Designing an antibody against fluorescence recovery protein

How can an antibody grip a largely helical surface where acidic and basic side chains lie among greasy and aromatic ones? The cyanobacterial fluorescence recovery protein poses this problem.

Target: MMQVSEITWTETEKEIAQQAFKKAYDREIMALIDYVQDQSDKIAKIEDVWYLHDFLSARRHQIDGKYDYRYSVLLFVFAQLLKEGWLYLEDIQGLEREKVSKISALSRM

Starting antibody Fv: VH: EVQLQQSGPELVKPGASVKISCKASGYESTTFIINWMKQSPEKSLEWIGEIIMNTGITTDNQKFKAKATLTVDKSSSTAYMQLKSLTSEDSAVYYCARRRRMYWGQGTSVTVSS VL: DIVLTQSPASLAVSLGQRATISCRASESATMIYYNSLQWYQQKPGQPPKVLIYAASQLDSGVPARFSGSGSGTDFSLNIHPVEEDDIAMYFCQQRYGSKVTFGGGTKLEIK

Backbone model:
């Protein structure tokens, strides 16, 4: 029944988590900007413009929902970012070993 | 179009350090990202890491974490890679490249002679 | 990390014929945004030059005789017809997130 124990974050862990979260966000945003620039080079017809608009609308919703900095869900957020390749284990090595292990295991699900 | 100009060849002794520069011109965006690569004499390519010019945030290949340090000088649009504790295995051509489509600089030859 | 295996390591092709270079990824490199698989040409004494990005997109100024194809884990670079100017090393590359890996390279020669 009780699957998840109460999770606490020390001040040191909060600092590590904030930096890791920011690094992952910056990496994804840079990739999105690169994509937009590449797609813009290929615009020839109005349909290309509408495709880019629709893509960006979807990505904005996905990014806004994914980057959720609430400590209650942060392990799941980091697991998703690790799975997607925006976060790396070295970014979170200062967290408690149990947290790192949970994030790693969740990223494989 | 972006141009990347790297510093000149380096001939150094084992144990020394070297700092390679990569100056970007023809581009003024704050989103500029520089990647660094090593090409061995056998022509194999390895990614060392990347650095965001306007923030200094890096992502490093763990293999090179102890060997290479990436930095930037935002005001001069110049990225740097410092290689330390050089050995003959570090003899290679080192490239910087813009991340988007990976347009490469001309390369910097580093030769570590015993 | 995703490992890229190129084959063959060396290829000799007659002028005017077709050259095909394979790149196999240990895991799929396709991301939500696009496939990050790229192909490079490197001539002696020069840095690598982008030929193909996003697996199949021809970079600006690259002749149409170069083409890229594939998805998932299996990718190919095609050169048809092969010209003498095509003597070079060819590399595939993928990016997953920020991290980059390269194939081992393929040397193209003219018979």
């Amino acid at each position: 029944m009780m699957q998840v124990s109460e999770i606490t974050w020390t001040e040191t862990e909060k600092e590590i988590a904030q930096q890791a979260f920011k690094k992952a966000y910056d990496r994804e945003i840079m990739a999105l900007i690169d994509y937009v620039q590449d797609q813009s080079d290929k615009i020839a017809k109005i349909e290309d413009v509408w495709y880019l608009h629709d893509f960006l609308s979807a990505r904005r919703h996905q990014i806004d929902g994914k980057y959720d900095y609430r400590y209650s869900v942060l392990l799941f957020v980091f697991a998703q970012l690790l799975k997607e390749g925006w976060l790396y284990l070295e970014d979170i090595q200062g967290l408690e070993r149990e947290k790192v292990s949970k994030i790693s295991a969740l990223s494989r699900m | 179009e972006v141009q990347l100009q790297q510093s000149g060849p380096e001939l150094v002794k084992p144990g020394a350090s070297v700092k390679i520069s990569c100056k970007a011109s023809g581009y003024e965006s704050t989103t500029f990202i520089i990647n660094w690569m090593k090409q061995s004499p056998e022509k194999s390519l390895e990614w060392i890491g990347e650095i965001i010019m306007n923030t200094g945030i890096t992502t490093d290949n763990q293999k090179f974490k102890a060997k290479a340090t990436l930095t930037v000088d935002k005001s001069s649009s110049t990225a740097y890679m410092q290689l330390k504790s050089l050995t003959s295995e570090d003899s290679a051509v080192y490239y910087c490249a813009r991340r988007r489509r990976m347009y490469w600089g001309q390369g910097t030859s580093v030769t570590v002679s015993s | 990390d995703i490992v890229l295996t190129q084959s063959p390591a060396s290829l000799a092709v007659s002028l005017g014929q077709r050259a095909t270079i394979s790149c196999r990824a240990s895991e799929s490199a396709t991301m939500i945004y696009y496939n990050s698989l790229q192909w490079y040409q490197q001539k002696p004494g020069q840095p690598p030059k982008v030929l193909i990005y996003a697996a199949s997109q021809l970079d600006s100024g690259v002749p149409a005789r170069f083409s890229g194809s594939g998805s998932g884990t299996d990718f190919s670079l095609n050169i048809h017809p092969v010209e003498e100017d095509d003597i070079a090393m060819y590399f595939c590359q993928q990016r997953y997130g920020s991290k980059v890996t390269f194939g081992g390279g393929t040397k193209l020669e003219i018979k």

The structures and outcomes here are unverified predictions from computation, not measurements. HC and LC mark the antibody's heavy and light chains, each numbered sequentially; unmarked residues belong to the target. Each design is compared with the parent, the best sequence so far.

1. LC K99 contacts Y88 and forms a salt bridge with E90. What does LC K99->R do? Prediction: Affinity is expected to stay about the same. Arginine keeps the charge and the contacts, and the parent stands.

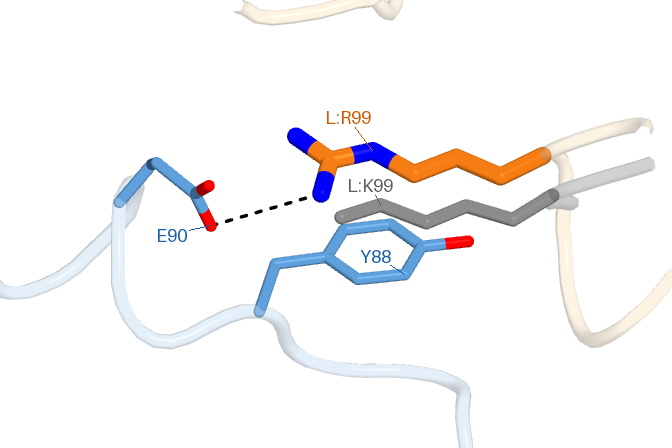
LC K99->R beside Y88 and E90, with the old side chain gray, the new one orange and target residues blue. These views use one predicted model apiece and draw its polar contacts as dashes; the text follows the consensus of the predictions, so the two can differ.

2. HC T31 grazes M30, HC I33 packs against it, and the LC S98 backbone hydrogen-bonds to Y88. What follows from HC T31->Y / HC I33->V / LC S98->A? Prediction: This design is expected to enhance affinity greatly and becomes the parent. The tyrosine hydrogen-bonds to D26 and covers I29, M30 and I33. Valine retains M30, while alanine keeps the backbone bond and adds R27. More buried nonpolar surface probably helps, though the substitutions share the credit.

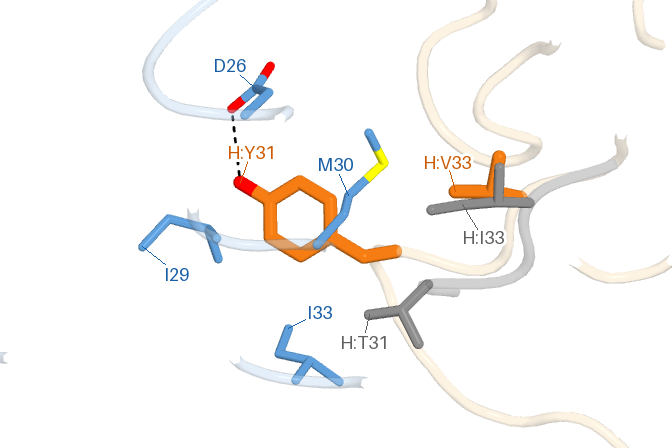
HC T31->Y / HC I33->V with D26, I29, M30 and I33.

3. HC R100 pairs with D38 and D41, and framework residue LC Y53 rests on D38. LC Y33 hydrogen-bonds to E28 and nestles among L32, Y35, F55, R59 and W86. How does HC R100->S / LC Y33->N / LC Y53->L fare? Prediction: It is expected to reduce affinity. Serine bonds to Q37 but forms no salt bridge, asparagine reaches only F55, and leucine leaves D38. Lost charge pairing and packing may both matter.

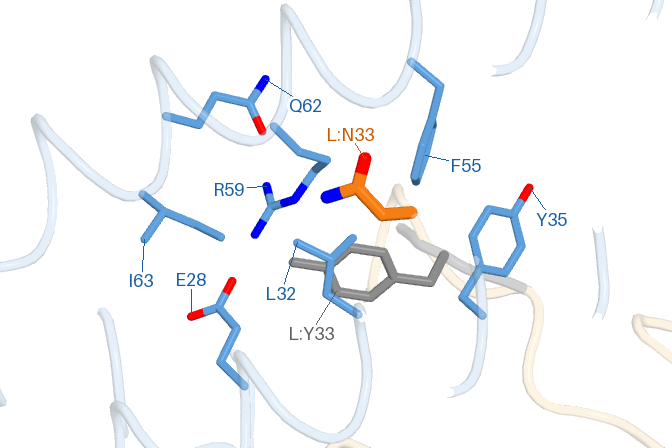
LC Y33->N with nearby residues including E28, Y35, F55 and R59.

4. HC R99 forms a salt bridge with D34. What happens with HC R99->M? Prediction: Expect a large reduction in affinity. Methionine still lies against D34 but cannot answer its charge, which suggests that a long side chain alone is insufficient here.

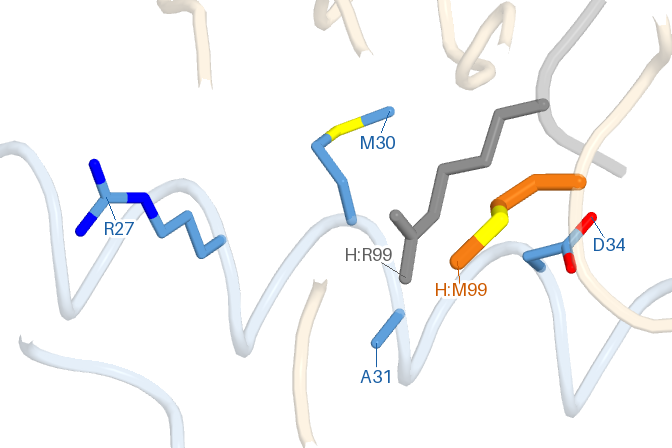
HC R99->M with R27, M30, A31 and D34.

5. HC R101 also pairs with D38 and D41, while LC Y33 occupies its largely aromatic pocket. What comes of HC R101->L / LC Y33->S? Prediction: Affinity is expected to fall sharply. The model cannot place this antibody reliably, so its contacts are unknown. Removing either the charge or the ring could be responsible.

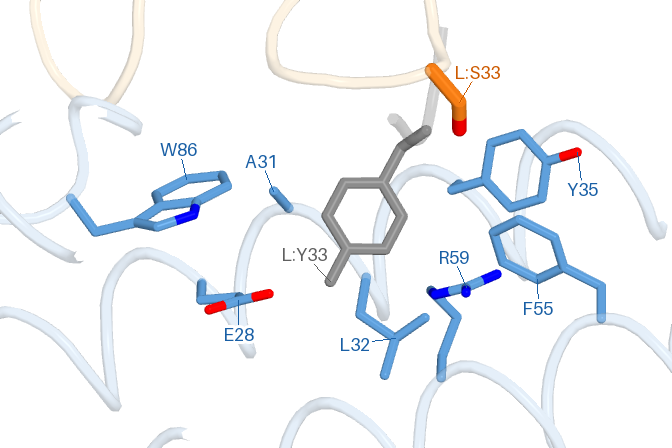
LC Y33->S laid onto the parent's pose, with nearby residues including E28, Y35, F55 and W86.

6. LC Q57 only brushes K42. Does the shorter amide of LC Q57->N matter? Prediction: Little change in affinity is expected, and the parent stays. Asparagine makes equally faint contact, so this position seems peripheral.

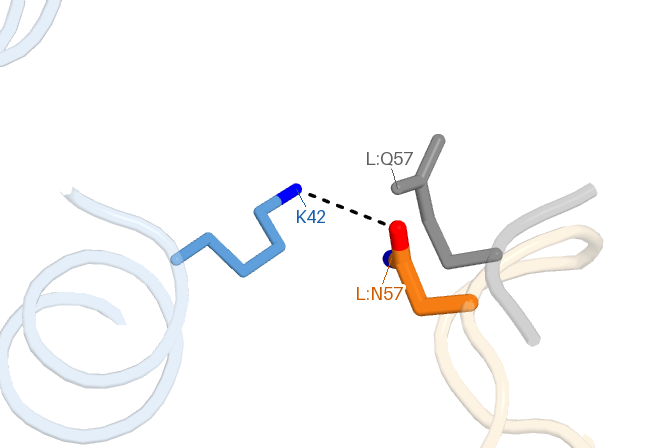
LC Q57->N beside K42.

7. HC Y31 spans D26 to I33, HC V33 meets M30, and LC Y53 meets D38. What about HC Y31->K / HC V33->E / LC Y53->F? Prediction: The combination is expected to reduce affinity greatly. Lysine finds no lasting partner, glutamate sits against M30, and phenylalanine preserves the D38 contact. Charged groups probably suit the greasy M30 patch poorly.

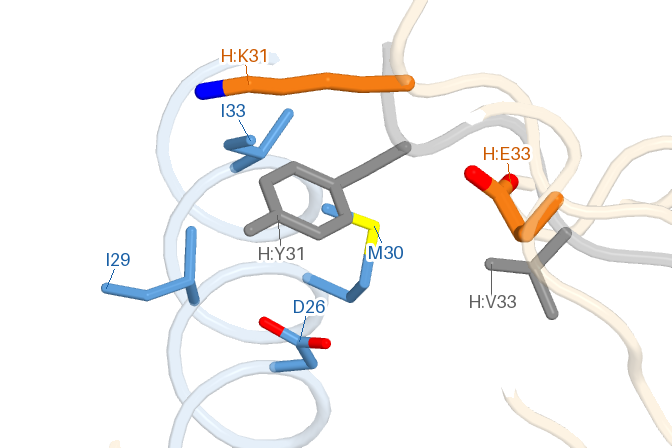
HC Y31->K / HC V33->E with D26, I29, M30 and I33.

8. HC R99 pairs with D34, and LC G97 skims the loop at G85, W86 and Y88. What is the effect of HC R99->N / LC G97->S? Prediction: Much weaker binding is expected. Serine gains a hydrogen bond to the E84 backbone and packs against the loop, but asparagine loses the salt bridge. As in design 4, the missing charge is a likely cause.

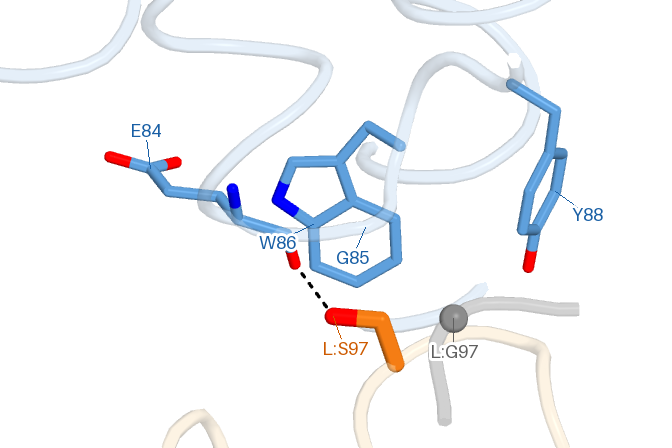
LC G97->S with E84, G85, W86 and Y88.

9. HC Y31 covers the M30 patch, while HC T59 hydrogen-bonds to R27 and touches Y88. Where does HC Y31->H / HC T59->A lead? Prediction: It is expected to reduce affinity substantially. The smaller, more polar histidine hardly reaches M30, and alanine has no hydroxyl for R27. Either loss could explain the result.

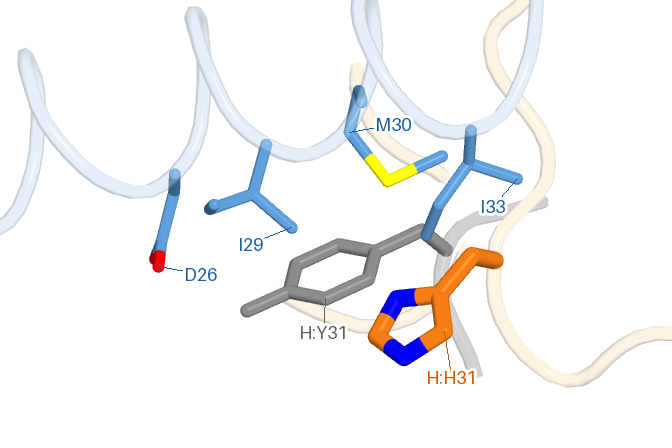
HC Y31->H with D26, I29, M30 and I33.

10. HC F32 has no persistent contact with the target. What does HC F32->L bring? Prediction: Affinity should be essentially unchanged, so the parent remains. Leucine makes no lasting contact either. Neighboring HC Y31 loses D26 and I29, suggesting that these particular contacts are dispensable.

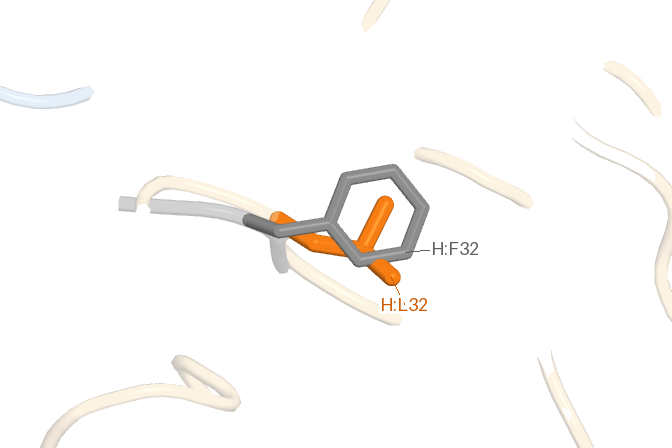
HC F32->L, with no target residue close enough to draw.

11. LC Y34 packs against Y35. What happens when LC Y34->G removes the side chain? Prediction: The substitution is expected to enhance affinity and is carried forward. Glycine scarcely touches Y35, while HC I52 gains contact with D26. The contacts do not readily explain the gain; perhaps a more flexible loop seats neighboring LC Y33 better.

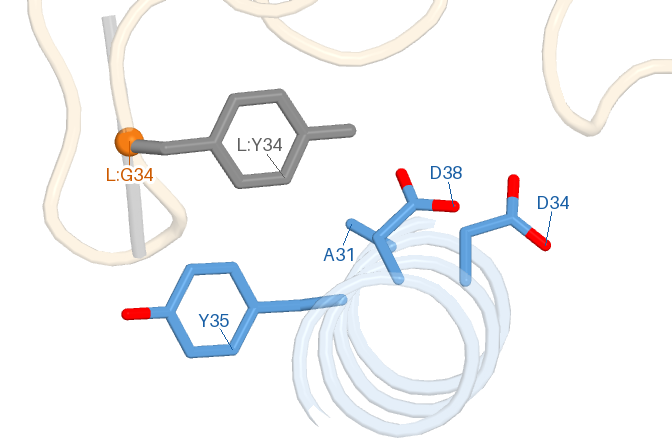
LC Y34->G with A31, D34, Y35 and D38.

12. HC I52 lies against D26 and M30, and the pocket around LC Y33 now includes A31. How does HC I52->V / LC Y33->Q compare? Prediction: Reduced affinity is expected. Valine keeps only M30. Glutamine bonds to the A31 backbone and touches Y35 and F55, but gives up E28, L32, R59 and W86. A flexible amide probably fills this space less well than a ring.

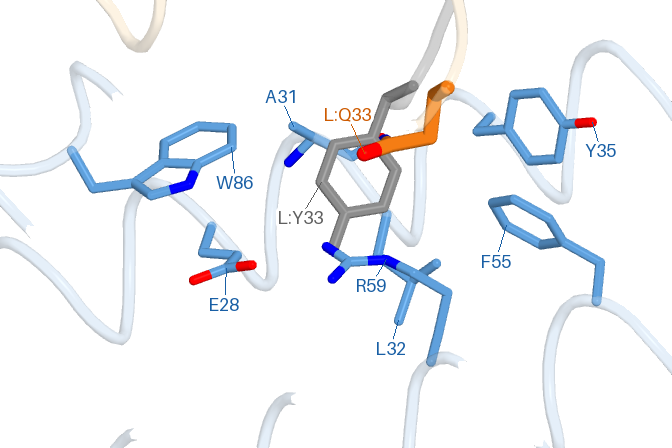
LC Y33->Q with nearby residues including A31, Y35, F55 and W86.

13. HC R99 touches M30 and pairs with D34; LC K99 touches Y88 and pairs with E90. What results from HC R99->T / LC K99->H? Prediction: This pair is expected to reduce affinity. Threonine barely reaches D34, and histidine keeps Y88 without pairing with E90. The lost salt bridges plausibly account for the decline.

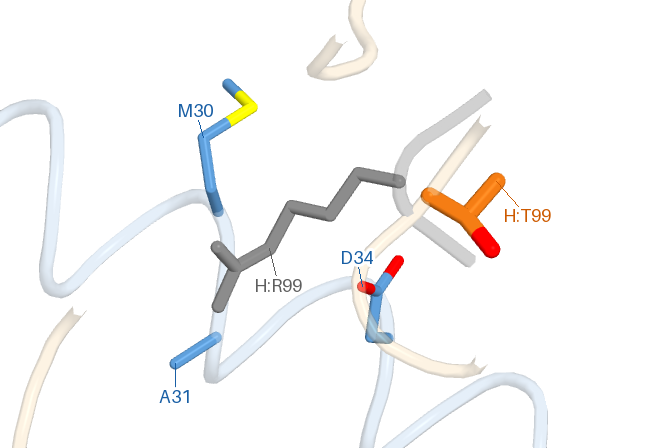
HC R99->T with M30, A31 and D34.

14. LC I32 rests on R59, and LC Y96 on G85. What does LC I32->V / LC Y96->R offer? Prediction: Enhanced affinity is expected, making this the new parent. Valine retains R59. Arginine keeps G85 and hydrogen-bonds to the K83 backbone, while its own backbone bonds to Y88, as that of LC K99 now does again. These bonds may secure the target loop, although neither substitution is tested alone.

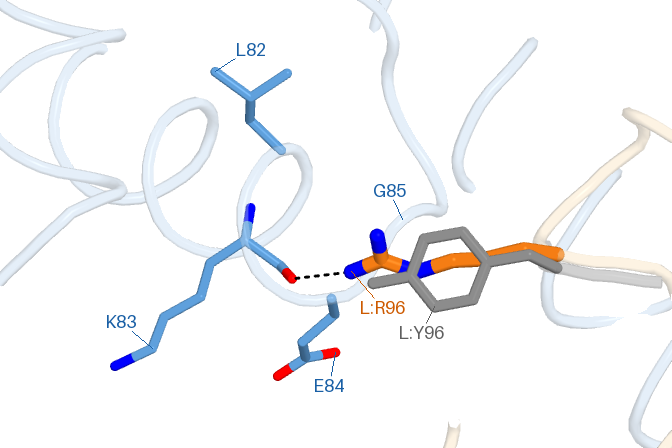
LC Y96->R with L82, K83, E84 and G85.

15. LC Y33 now hydrogen-bonds to both E28 and R59, LC R96 holds K83, G85 and Y88, and LC G97 skims the same loop. What follows LC Y33->T / LC R96->W / LC G97->M? Prediction: Affinity is expected to drop steeply. Threonine touches only Y35, and tryptophan has no stable contact. Methionine picks up G85 and Y88, apparently too little to compensate.

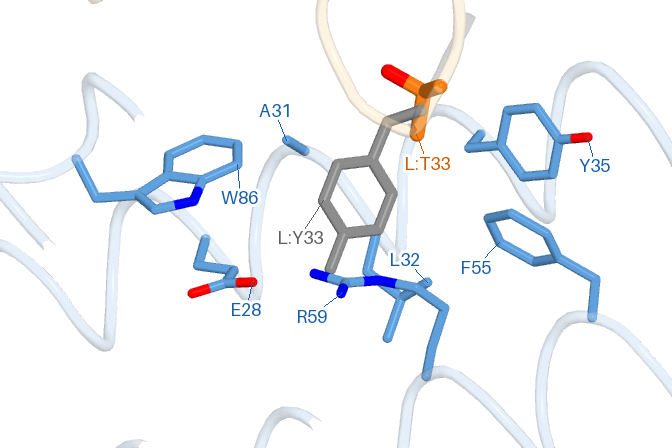
LC Y33->T with nearby residues including E28, Y35, F55 and R59.

Design 14 is the best overall, with a confidently modelled interface and far higher predicted affinity than the start. It carries HC T31->Y / HC I33->V / LC I32->V / LC Y34->G / LC Y96->R / LC S98->A.

Final sequence: VH: EVQLQQSGPELVKPGASVKISCKASGYESTYFVINWMKQSPEKSLEWIGEIIMNTGITTDNQKFKAKATLTVDKSSSTAYMQLKSLTSEDSAVYYCARRRRMYWGQGTSVTVSS VL: DIVLTQSPASLAVSLGQRATISCRASESATMVYGNSLQWYQQKPGQPPKVLIYAASQLDSGVPARFSGSGSGTDFSLNIHPVEEDDIAMYFCQQRRGAKVTFGGGTKLEIK

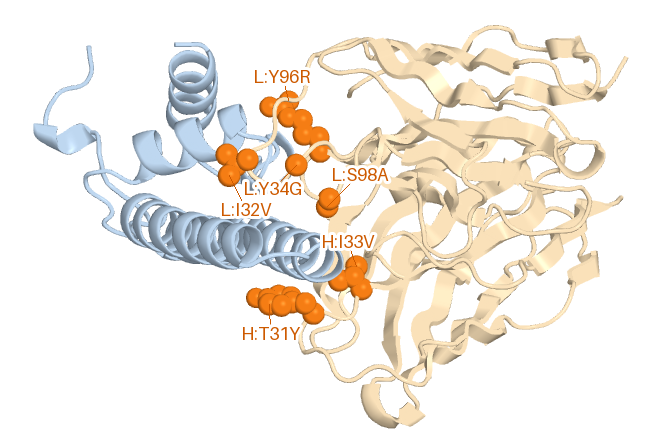
The final complex, with the target pale blue, the antibody pale orange and side chains that differ from the start as orange spheres.

The predictions favor positive charge facing the target's acids: arginine at HC 99 for D34, arginines at HC 100 and 101 for D38 and D41, and lysine or arginine at LC 99 for E90. They favor tyrosine at HC 31 and nonpolar residues at HC 33 and 52 around M30, with a hydroxyl at HC 59 for R27.

On the light chain, they favor tyrosine at LC 33 to fill the pocket near Y35, F55 and W86, glycine beside it at LC 34, and arginine at LC 96 for hydrogen bonding to the K83 backbone. They argue against neutralizing the HC arginines, placing charges against M30, or shrinking LC Y33. Much of this rests on combined substitutions; the individually tested preferences are for HC R99 over methionine and LC G34 over tyrosine.